# A nanobody against a SlyX family protein

The nanobody in these trials covers a helical surface of a SlyX family protein from Burkholderiales, where hydrophobic side chains lie among charged ones. All structures and binding outcomes are computed, and none has been tested by experiment.

Target: MSETSGHDVGGGDAAEEVRVLEARVTELEIKASFAEDLVDHLNAQVAKQQEQIDALVREVMQLRRQVPEGRGDAAGALRDELPPHY

Starting nanobody: QVQLVESGGGLVQPGGSLRLSCAASGFTISDASMYWVRQAPGKGPEWLSHMNRFNGETKYTDSVKGRFTISRDNAKNTLYLQMNSLKPDDTAVYYCVAAGYEGEFVSYWGQGTQVTVSS

Numbering runs sequentially along each chain and follows no antibody scheme. Replacements are always in the binder, and each trial is compared with the working design, the best one so far.

## Trial 1: F54L and G100I

Problem: The binder's Phe54, in CDR2, rests against target Phe34, Asp37, Leu38 and His41. Its Gly100, in CDR3, grazes Phe34. Is the F54L/G100I variant predicted to be better, worse or tied?

Solution: Worse. No reliable pose emerges. Leucine may cover the patch less well than a ring, but G100I could also be responsible.

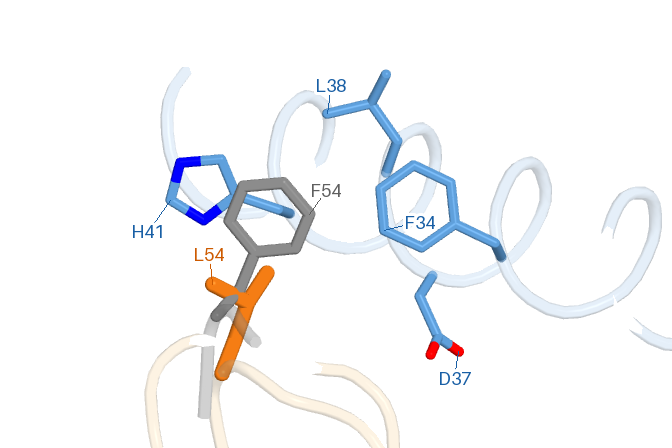
F54L is shown near target Phe34, Asp37, Leu38 and His41, with the old side chain gray, the new one orange and target residues blue. Each close-up shows one of several predicted models, with close polar atoms joined by dashes; the text goes by what most predictions agree on, which may be fewer bonds.

## Trial 2: S33N and F54Y

Problem: The binder's Ser33, in CDR1, hydrogen-bonds to target Asp37, and Phe54 covers the patch around target Leu38. What do S33N and F54Y do to the modelled interaction?

Solution: They tighten it, and both enter the working design. Asn33 keeps the bond and adds packing on Phe34, which Tyr54 no longer touches. The binder's Tyr101 also reaches Phe34, and its Phe105 reaches Ile30. Broader packing may outweigh hydrogen bonds lost elsewhere.

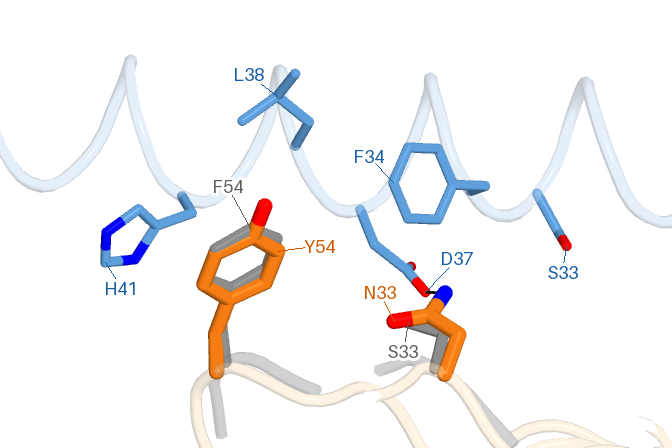
S33N and F54Y appear with target Phe34, Asp37, Leu38 and His41.

## Trial 3: N33S, Y54L and F105L

Problem: The binder's Asn33 contacts target Phe34 and Asp37; Tyr54 contacts Asp37, Leu38 and His41; and Phe105, in CDR3, contacts Ile30, Lys31 and Phe34. Do N33S, Y54L and F105L reduce predicted binding?

Solution: Yes, greatly, leaving no dependable pose. Losing both rings may remove too much packing surface, though the three effects cannot be separated.

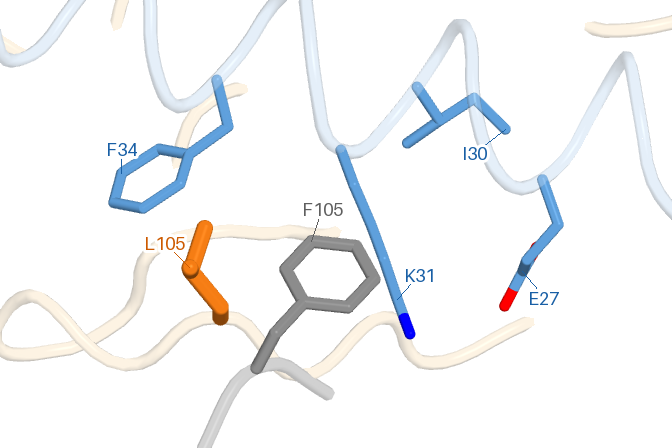
F105L is drawn beside target Ile30, Lys31 and Phe34.

## Trial 4: R53P and G100M

Problem: The binder's Arg53, in CDR2, lies against target Phe34, which Gly100 only brushes. Tag the R53P/G100M prediction as better, worse or a tie.

Solution: Better, and both are carried forward. Pro53 merely skims Asp37 and Met100 skims Phe34. However, the binder's Asn52 regains a hydrogen bond to Asp37 and its Ala99 settles onto Phe34, so the benefit may be indirect.

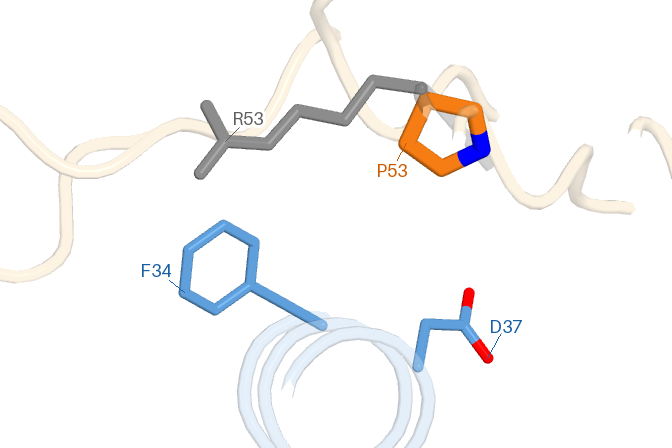
R53P is shown with target Phe34 and Asp37.

## Trial 5: H50R and Y54L

Problem: The binder's His50, in CDR2, hydrogen-bonds to target Asp37, while Tyr54 leans on Asp37, Leu38 and His41. How do H50R and Y54L affect the predicted interaction?

Solution: They loosen it sharply, and the pose becomes uncertain. Arginine complements an acid but may be too long here. Every Leu54 variant has also lacked a reliable pose, though always with other replacements present.

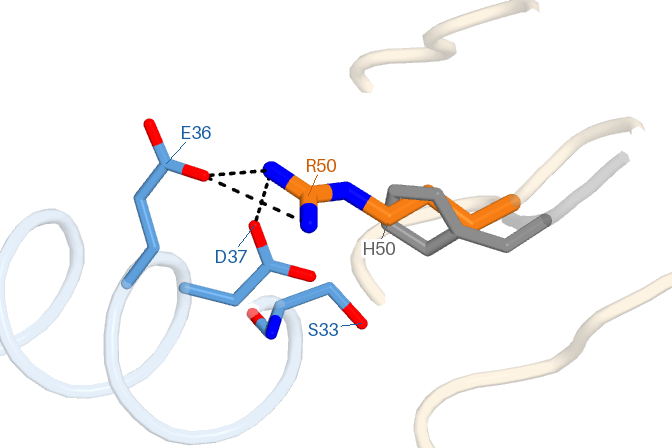
H50R appears near target Ser33, Glu36 and Asp37.

## Trial 6: P53R, Y54F and V106R

Problem: The binder's Pro53 grazes target Asp37, Tyr54 covers Asp37, Leu38 and His41, and Val106 in CDR3 has no stable contact. Do P53R, Y54F and V106R reduce predicted binding?

Solution: No, they increase it, and all three join the working design. Arg53 packs on Phe34 and hydrogen-bonds to its backbone, a plausible source of the gain. Phe54 keeps tyrosine's contacts. Arg106 has no steady partner, so its contribution is unclear.

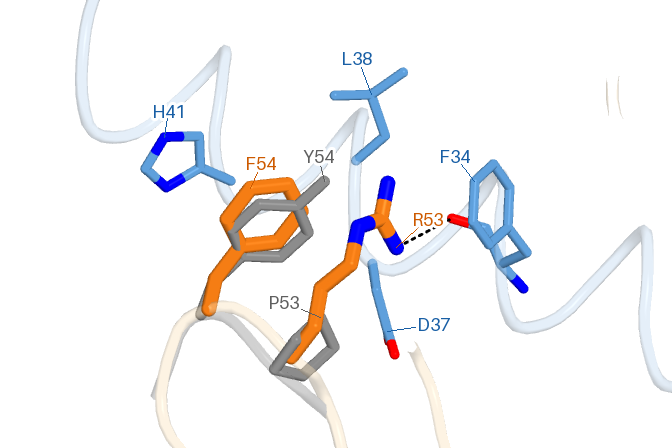
P53R and Y54F are drawn with target Phe34, Asp37, Leu38 and His41.

## Trial 7: M100R and F105L

Problem: The binder's Met100 brushes target Phe34, and Phe105 spans Ile30, Lys31 and Phe34. Is the M100R/F105L variant expected to be better, worse or tied?

Solution: Worse. Arg100 stays peripheral, Leu105 lets go of Ile30, and Arg53 loses its backbone bond. New contacts from the binder's Trp109 to Thr26 and Glu27 apparently fail to compensate.

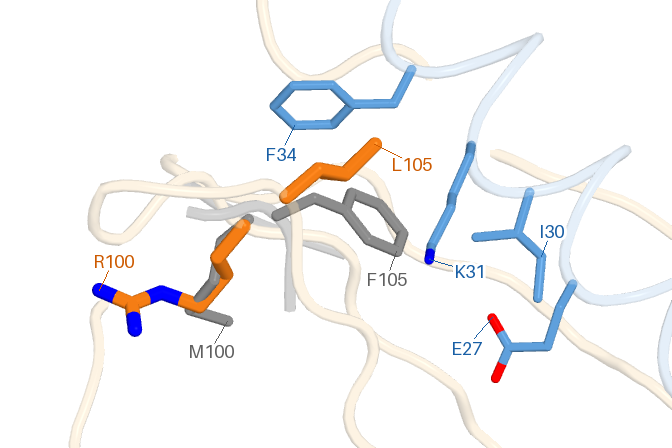
F105L and M100R are shown near target Ile30, Lys31 and Phe34.

## Trial 8: N52R and M100W

Problem: The binder's Asn52, in CDR2, packs against and hydrogen-bonds to target Asp37. Met100 skims Phe34. Say what N52R and M100W do to the modelled interaction.

Solution: They loosen it greatly. Arg52 forms salt bridges with Asp37 and Asp40, and Trp100 only skims Phe34, but the binder's Arg53 and Ala99 lose their hold on Phe34. The added bulk may disturb packing that matters more than charge pairing.

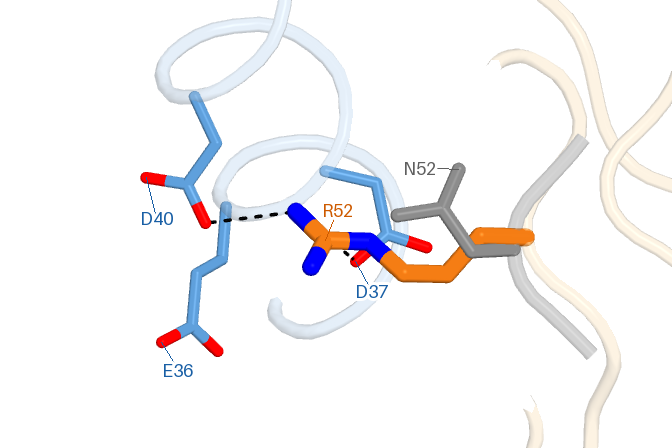
N52R appears with target Glu36, Asp37 and Asp40.

## Trial 9: N33S, E57D and M100Q

Problem: The binder's Asn33 engages target Phe34 and Asp37, Glu57 in CDR2 has no steady contact, and Met100 grazes Phe34. Do N33S, E57D and M100Q reduce predicted binding?

Solution: Yes, by a wide margin. The binder's Ser33 scarcely reaches either partner, and Arg53 loses its backbone bond. Asp57 and Gln100 add no contacts. Serine's shorter reach may explain part of the drop.

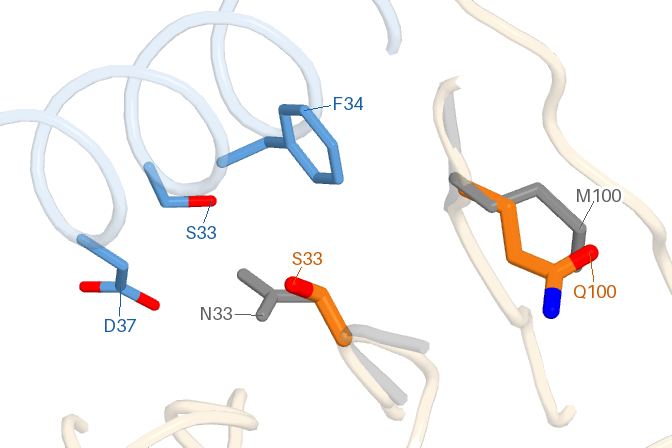
N33S and M100Q are drawn beside target Phe34 and Asp37.

## Trial 10: R53P and M100F

Problem: The binder's Arg53 holds target Phe34 through packing and a backbone bond, while Met100 brushes it. Tag the R53P/M100F prediction as better, worse or a tie.

Solution: Far worse. Pro53 gives up both interactions, and Phe100 adds none. Proline was part of a gain in trial 4, but there it came with Met100 and displaced an arginine lacking the backbone bond, so context probably matters.

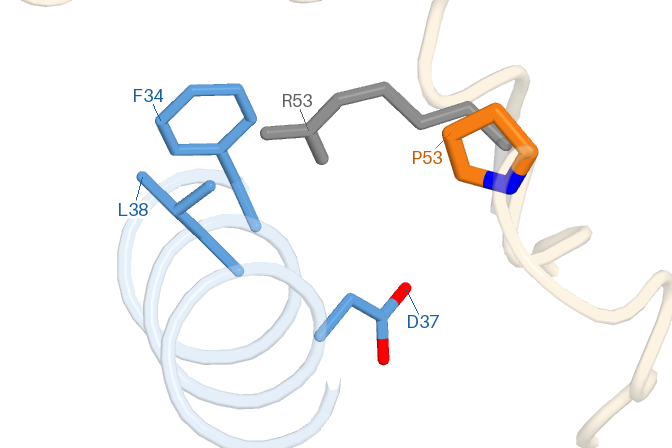
R53P is shown near target Phe34, Asp37 and Leu38.

## Trial 11: K59G and F105Y

Problem: The binder's Lys59, in CDR2, grazes target Glu36, and Phe105 rests on Ile30, Lys31 and Phe34. What do K59G and F105Y do to the predicted interaction?

Solution: They loosen it considerably. Gly59 has no stable contact and Tyr105 misses Ile30. Although the binder's Trp109 gains Glu27, its His50, Asn52 and Arg53 all lose hydrogen bonds, suggesting that the binder shifts.

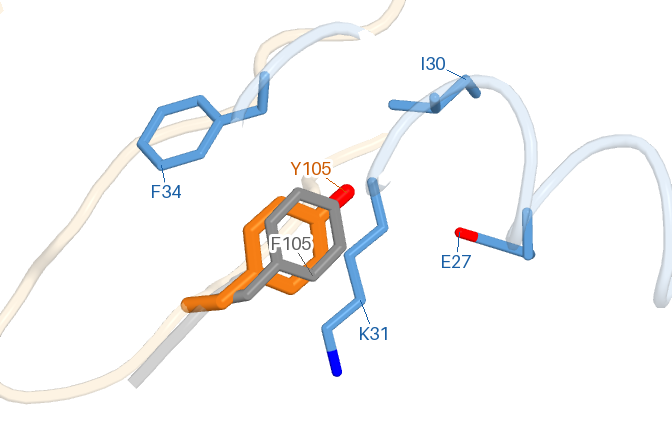
F105Y appears with target Glu27, Ile30, Lys31 and Phe34.

## Trial 12: R53A and E102D

Problem: The binder's Arg53 grips the ring and backbone of target Phe34, while Glu102 in CDR3 has no steady partner. Do R53A and E102D reduce predicted binding?

Solution: Yes. Neither new residue keeps a stable contact. The binder's Phe54 picks up Phe34, perhaps softening the loss of arginine, but its Phe105 slips off Ile30.

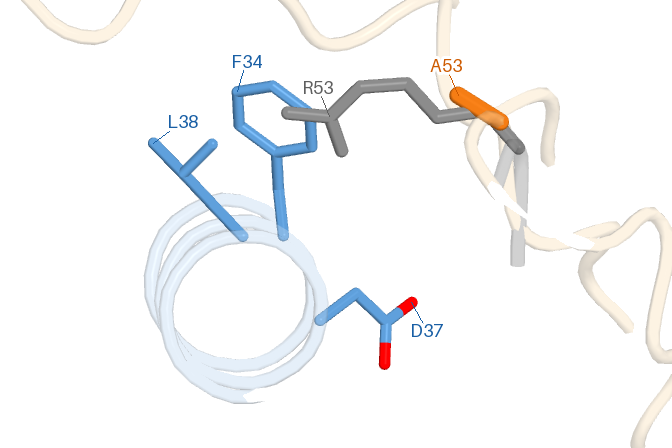
R53A is drawn near target Phe34, Asp37 and Leu38.

## Trial 13: N33D and R53L

Problem: The binder's Asn33 and Arg53 both pack on target Phe34, hydrogen-bonding to Asp37 and the Phe34 backbone respectively. Is the N33D/R53L variant predicted to be better, worse or tied?

Solution: Worse. Both new residues still touch Phe34, but the hydrogen bonds disappear. Asp33 also brings a negative charge close to Asp37, which probably repels it.

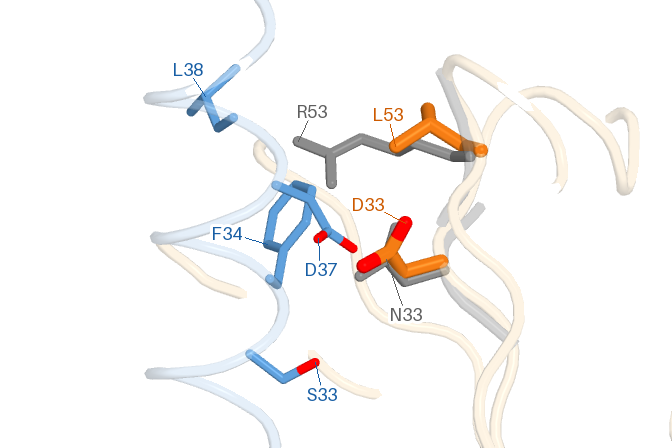
N33D and R53L are shown with target Phe34 and Asp37.

## Trial 14: N33F, R53W and Y101M

Problem: The binder's Asn33, Arg53 and CDR3 residue Tyr101 surround target Phe34, and Asn33 also bonds to Asp37. How do N33F, R53W and Y101M affect the modelled interaction?

Solution: They loosen it severely, with no trustworthy pose. The large rings at 33 and 53 may crowd Phe34, though Y101M could contribute too.

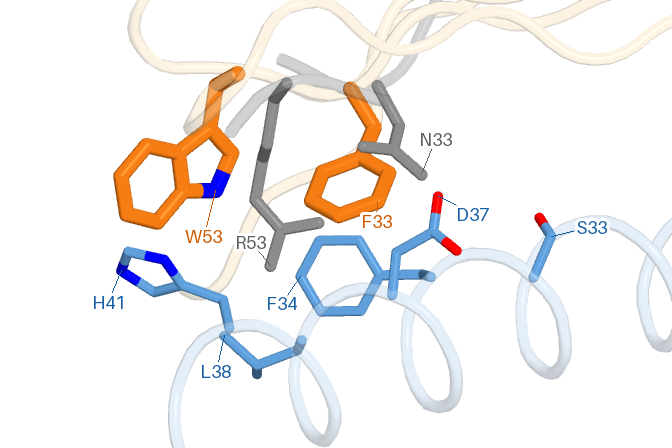
N33F and R53W appear near target Phe34, Asp37 and Leu38.

## Trial 15: F54Y and V97K

Problem: The binder's Phe54 covers target Asp37, Leu38 and His41, while Val97 in CDR3 brushes Ile30. Do F54Y and V97K reduce predicted binding?

Solution: Yes. Tyr54 keeps the same partners, and Lys97 packs on Ile30 and forms a salt bridge with Glu27. Yet Phe105 loses Ile30 and Arg53 its backbone bond, so lysine may be displacing more useful contacts.

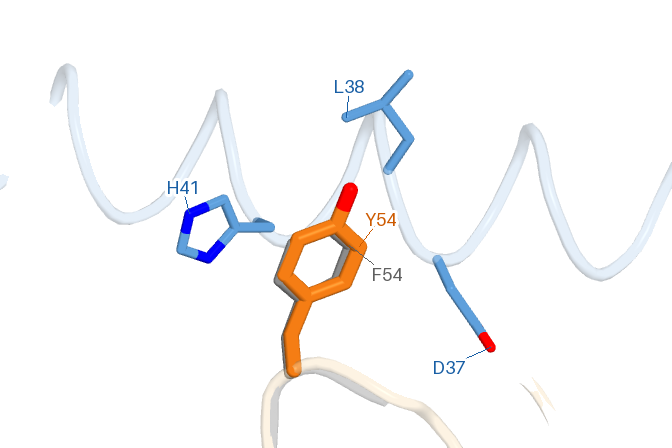
F54Y is drawn with target Asp37, Leu38 and His41.

## Trial 16: Y35A and A99L

Problem: The binder's Tyr35, in CDR1, packs on target Ile30 and hydrogen-bonds to target Ser33 and the Ile30 and Phe34 backbone. Ala99, in CDR3, sits against Phe34. Tag the Y35A/A99L prediction as better, worse or a tie.

Solution: Far worse, without a reliable pose. Alanine cannot supply tyrosine's reach or hydroxyl, and leucine may be too large at 99.

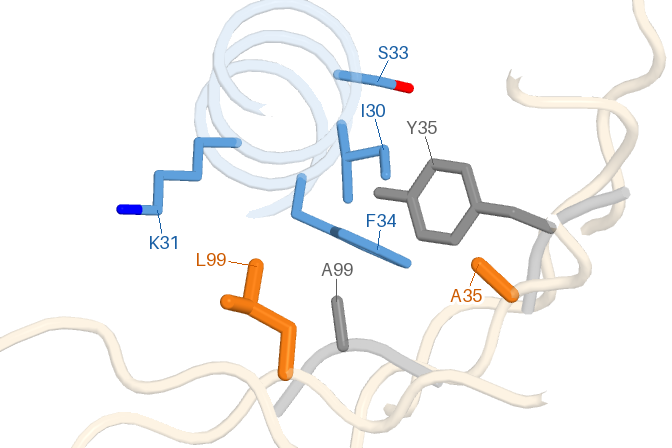
Y35A and A99L are shown beside target Ile30, Ser33 and Phe34.

## Trial 17: Y35G, R53K and Y101Q

Problem: The binder's Tyr35 contacts target Ile30, Ser33 and Phe34, while Arg53 and Tyr101 flank Phe34. Say what Y35G, R53K and Y101Q do to the predicted interaction.

Solution: They loosen it drastically, and no convincing pose remains. As in trial 16, removing Tyr35 is a likely cause, though it is not isolated.

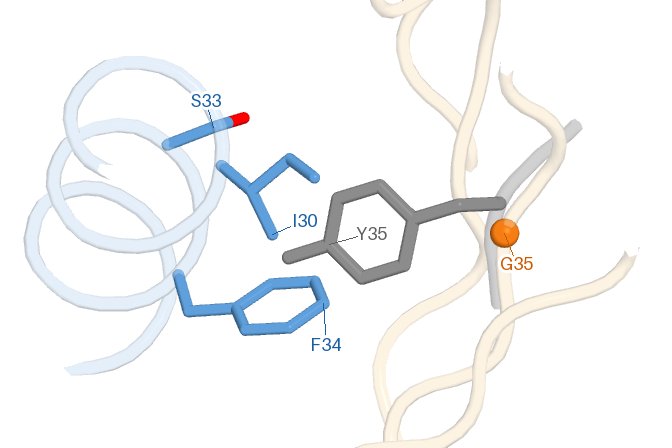
Y35G appears with target Ile30, Ser33 and Phe34.

## Trial 18: N33S and Y101D

Problem: The binder's Asn33 bonds to target Asp37 and, like Tyr101, rests on Phe34. Do N33S and Y101D reduce predicted binding?

Solution: Yes. The binder's Ser33 again only grazes its partners. Asp101 still touches Phe34, but a small charged group probably suits that ring less well than tyrosine.

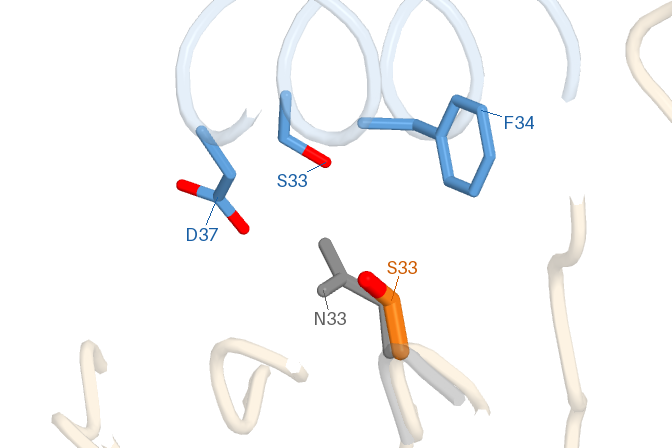
N33S is drawn near target Phe34 and Asp37.

## Trial 19: Y35M, R53K and A99G

Problem: The binder's Tyr35 packs on target Ile30 and hydrogen-bonds to the helix, Arg53 holds Phe34, and Ala99 touches it. Is the Y35M/R53K/A99G variant expected to be better, worse or tied?

Solution: Far worse. Met35 and Lys53 keep their packing but lose the hydrogen bonds, and Gly99 hardly reaches Phe34. Packing alone appears insufficient.

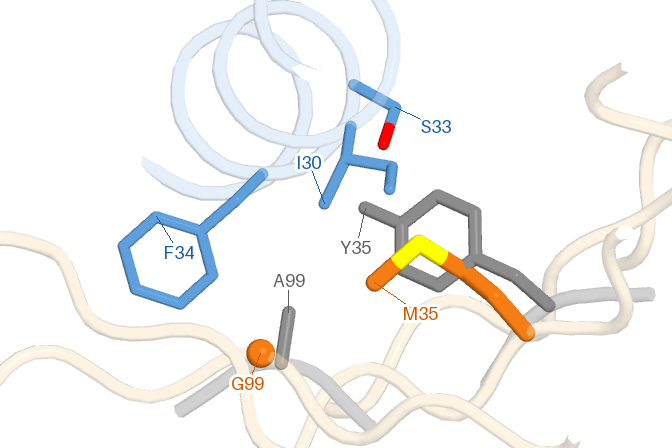
Y35M and A99G are shown with target Ile30, Ser33 and Phe34.

## What this target wants from a binder

The best design comes from trial 6 and differs from the start by S33N, G100M and V106R. Its predicted binding is far better than the start's, with moderate confidence in the interface.

Final nanobody: QVQLVESGGGLVQPGGSLRLSCAASGFTISDANMYWVRQAPGKGPEWLSHMNRFNGETKYTDSVKGRFTISRDNAKNTLYLQMNSLKPDDTAVYYCVAAMYEGEFRSYWGQGTQVTVSS

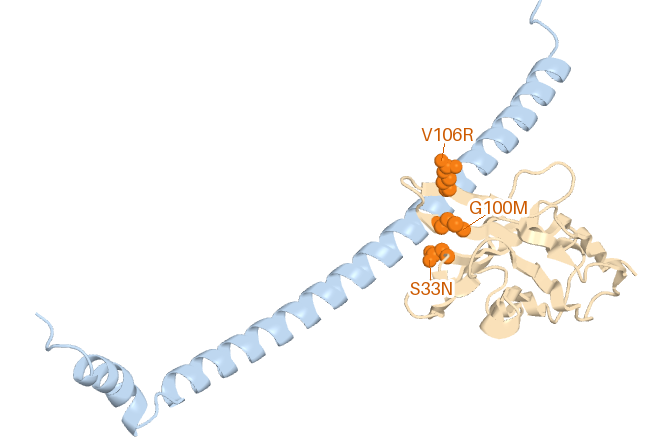
The final complex shows the target in pale blue, the binder in pale orange and the changed side chains as orange spheres.

Because replacements always came in groups, preferences at single positions are inferences. The predictions favor enclosing target Phe34 with the binder's Asn33, Arg53, Ala99, Tyr101 and Phe105, and meeting target Asp37 with hydrogen bonds from Asn33, His50 and Asn52. They favor Tyr35 for both its packing and its hydroxyl, phenylalanine or tyrosine at 54 over target Leu38 and His41, and phenylalanine at 105 to reach target Ile30.

Further along the helix, the binder's Ser107 bonds to target Glu27, and framework residues Val37, Gly42, Gly44 and Pro45 cover target Arg19, Glu22, Ala23 and Thr26; none of these is varied. Met100 and Arg106 are retained, though their own contacts explain little.

The predictions disfavor designs with an acid or a large ring at 33, leucine at 54, or no tyrosine at 35, as well as new salt bridges that come at the expense of contacts around target Ile30 and Phe34.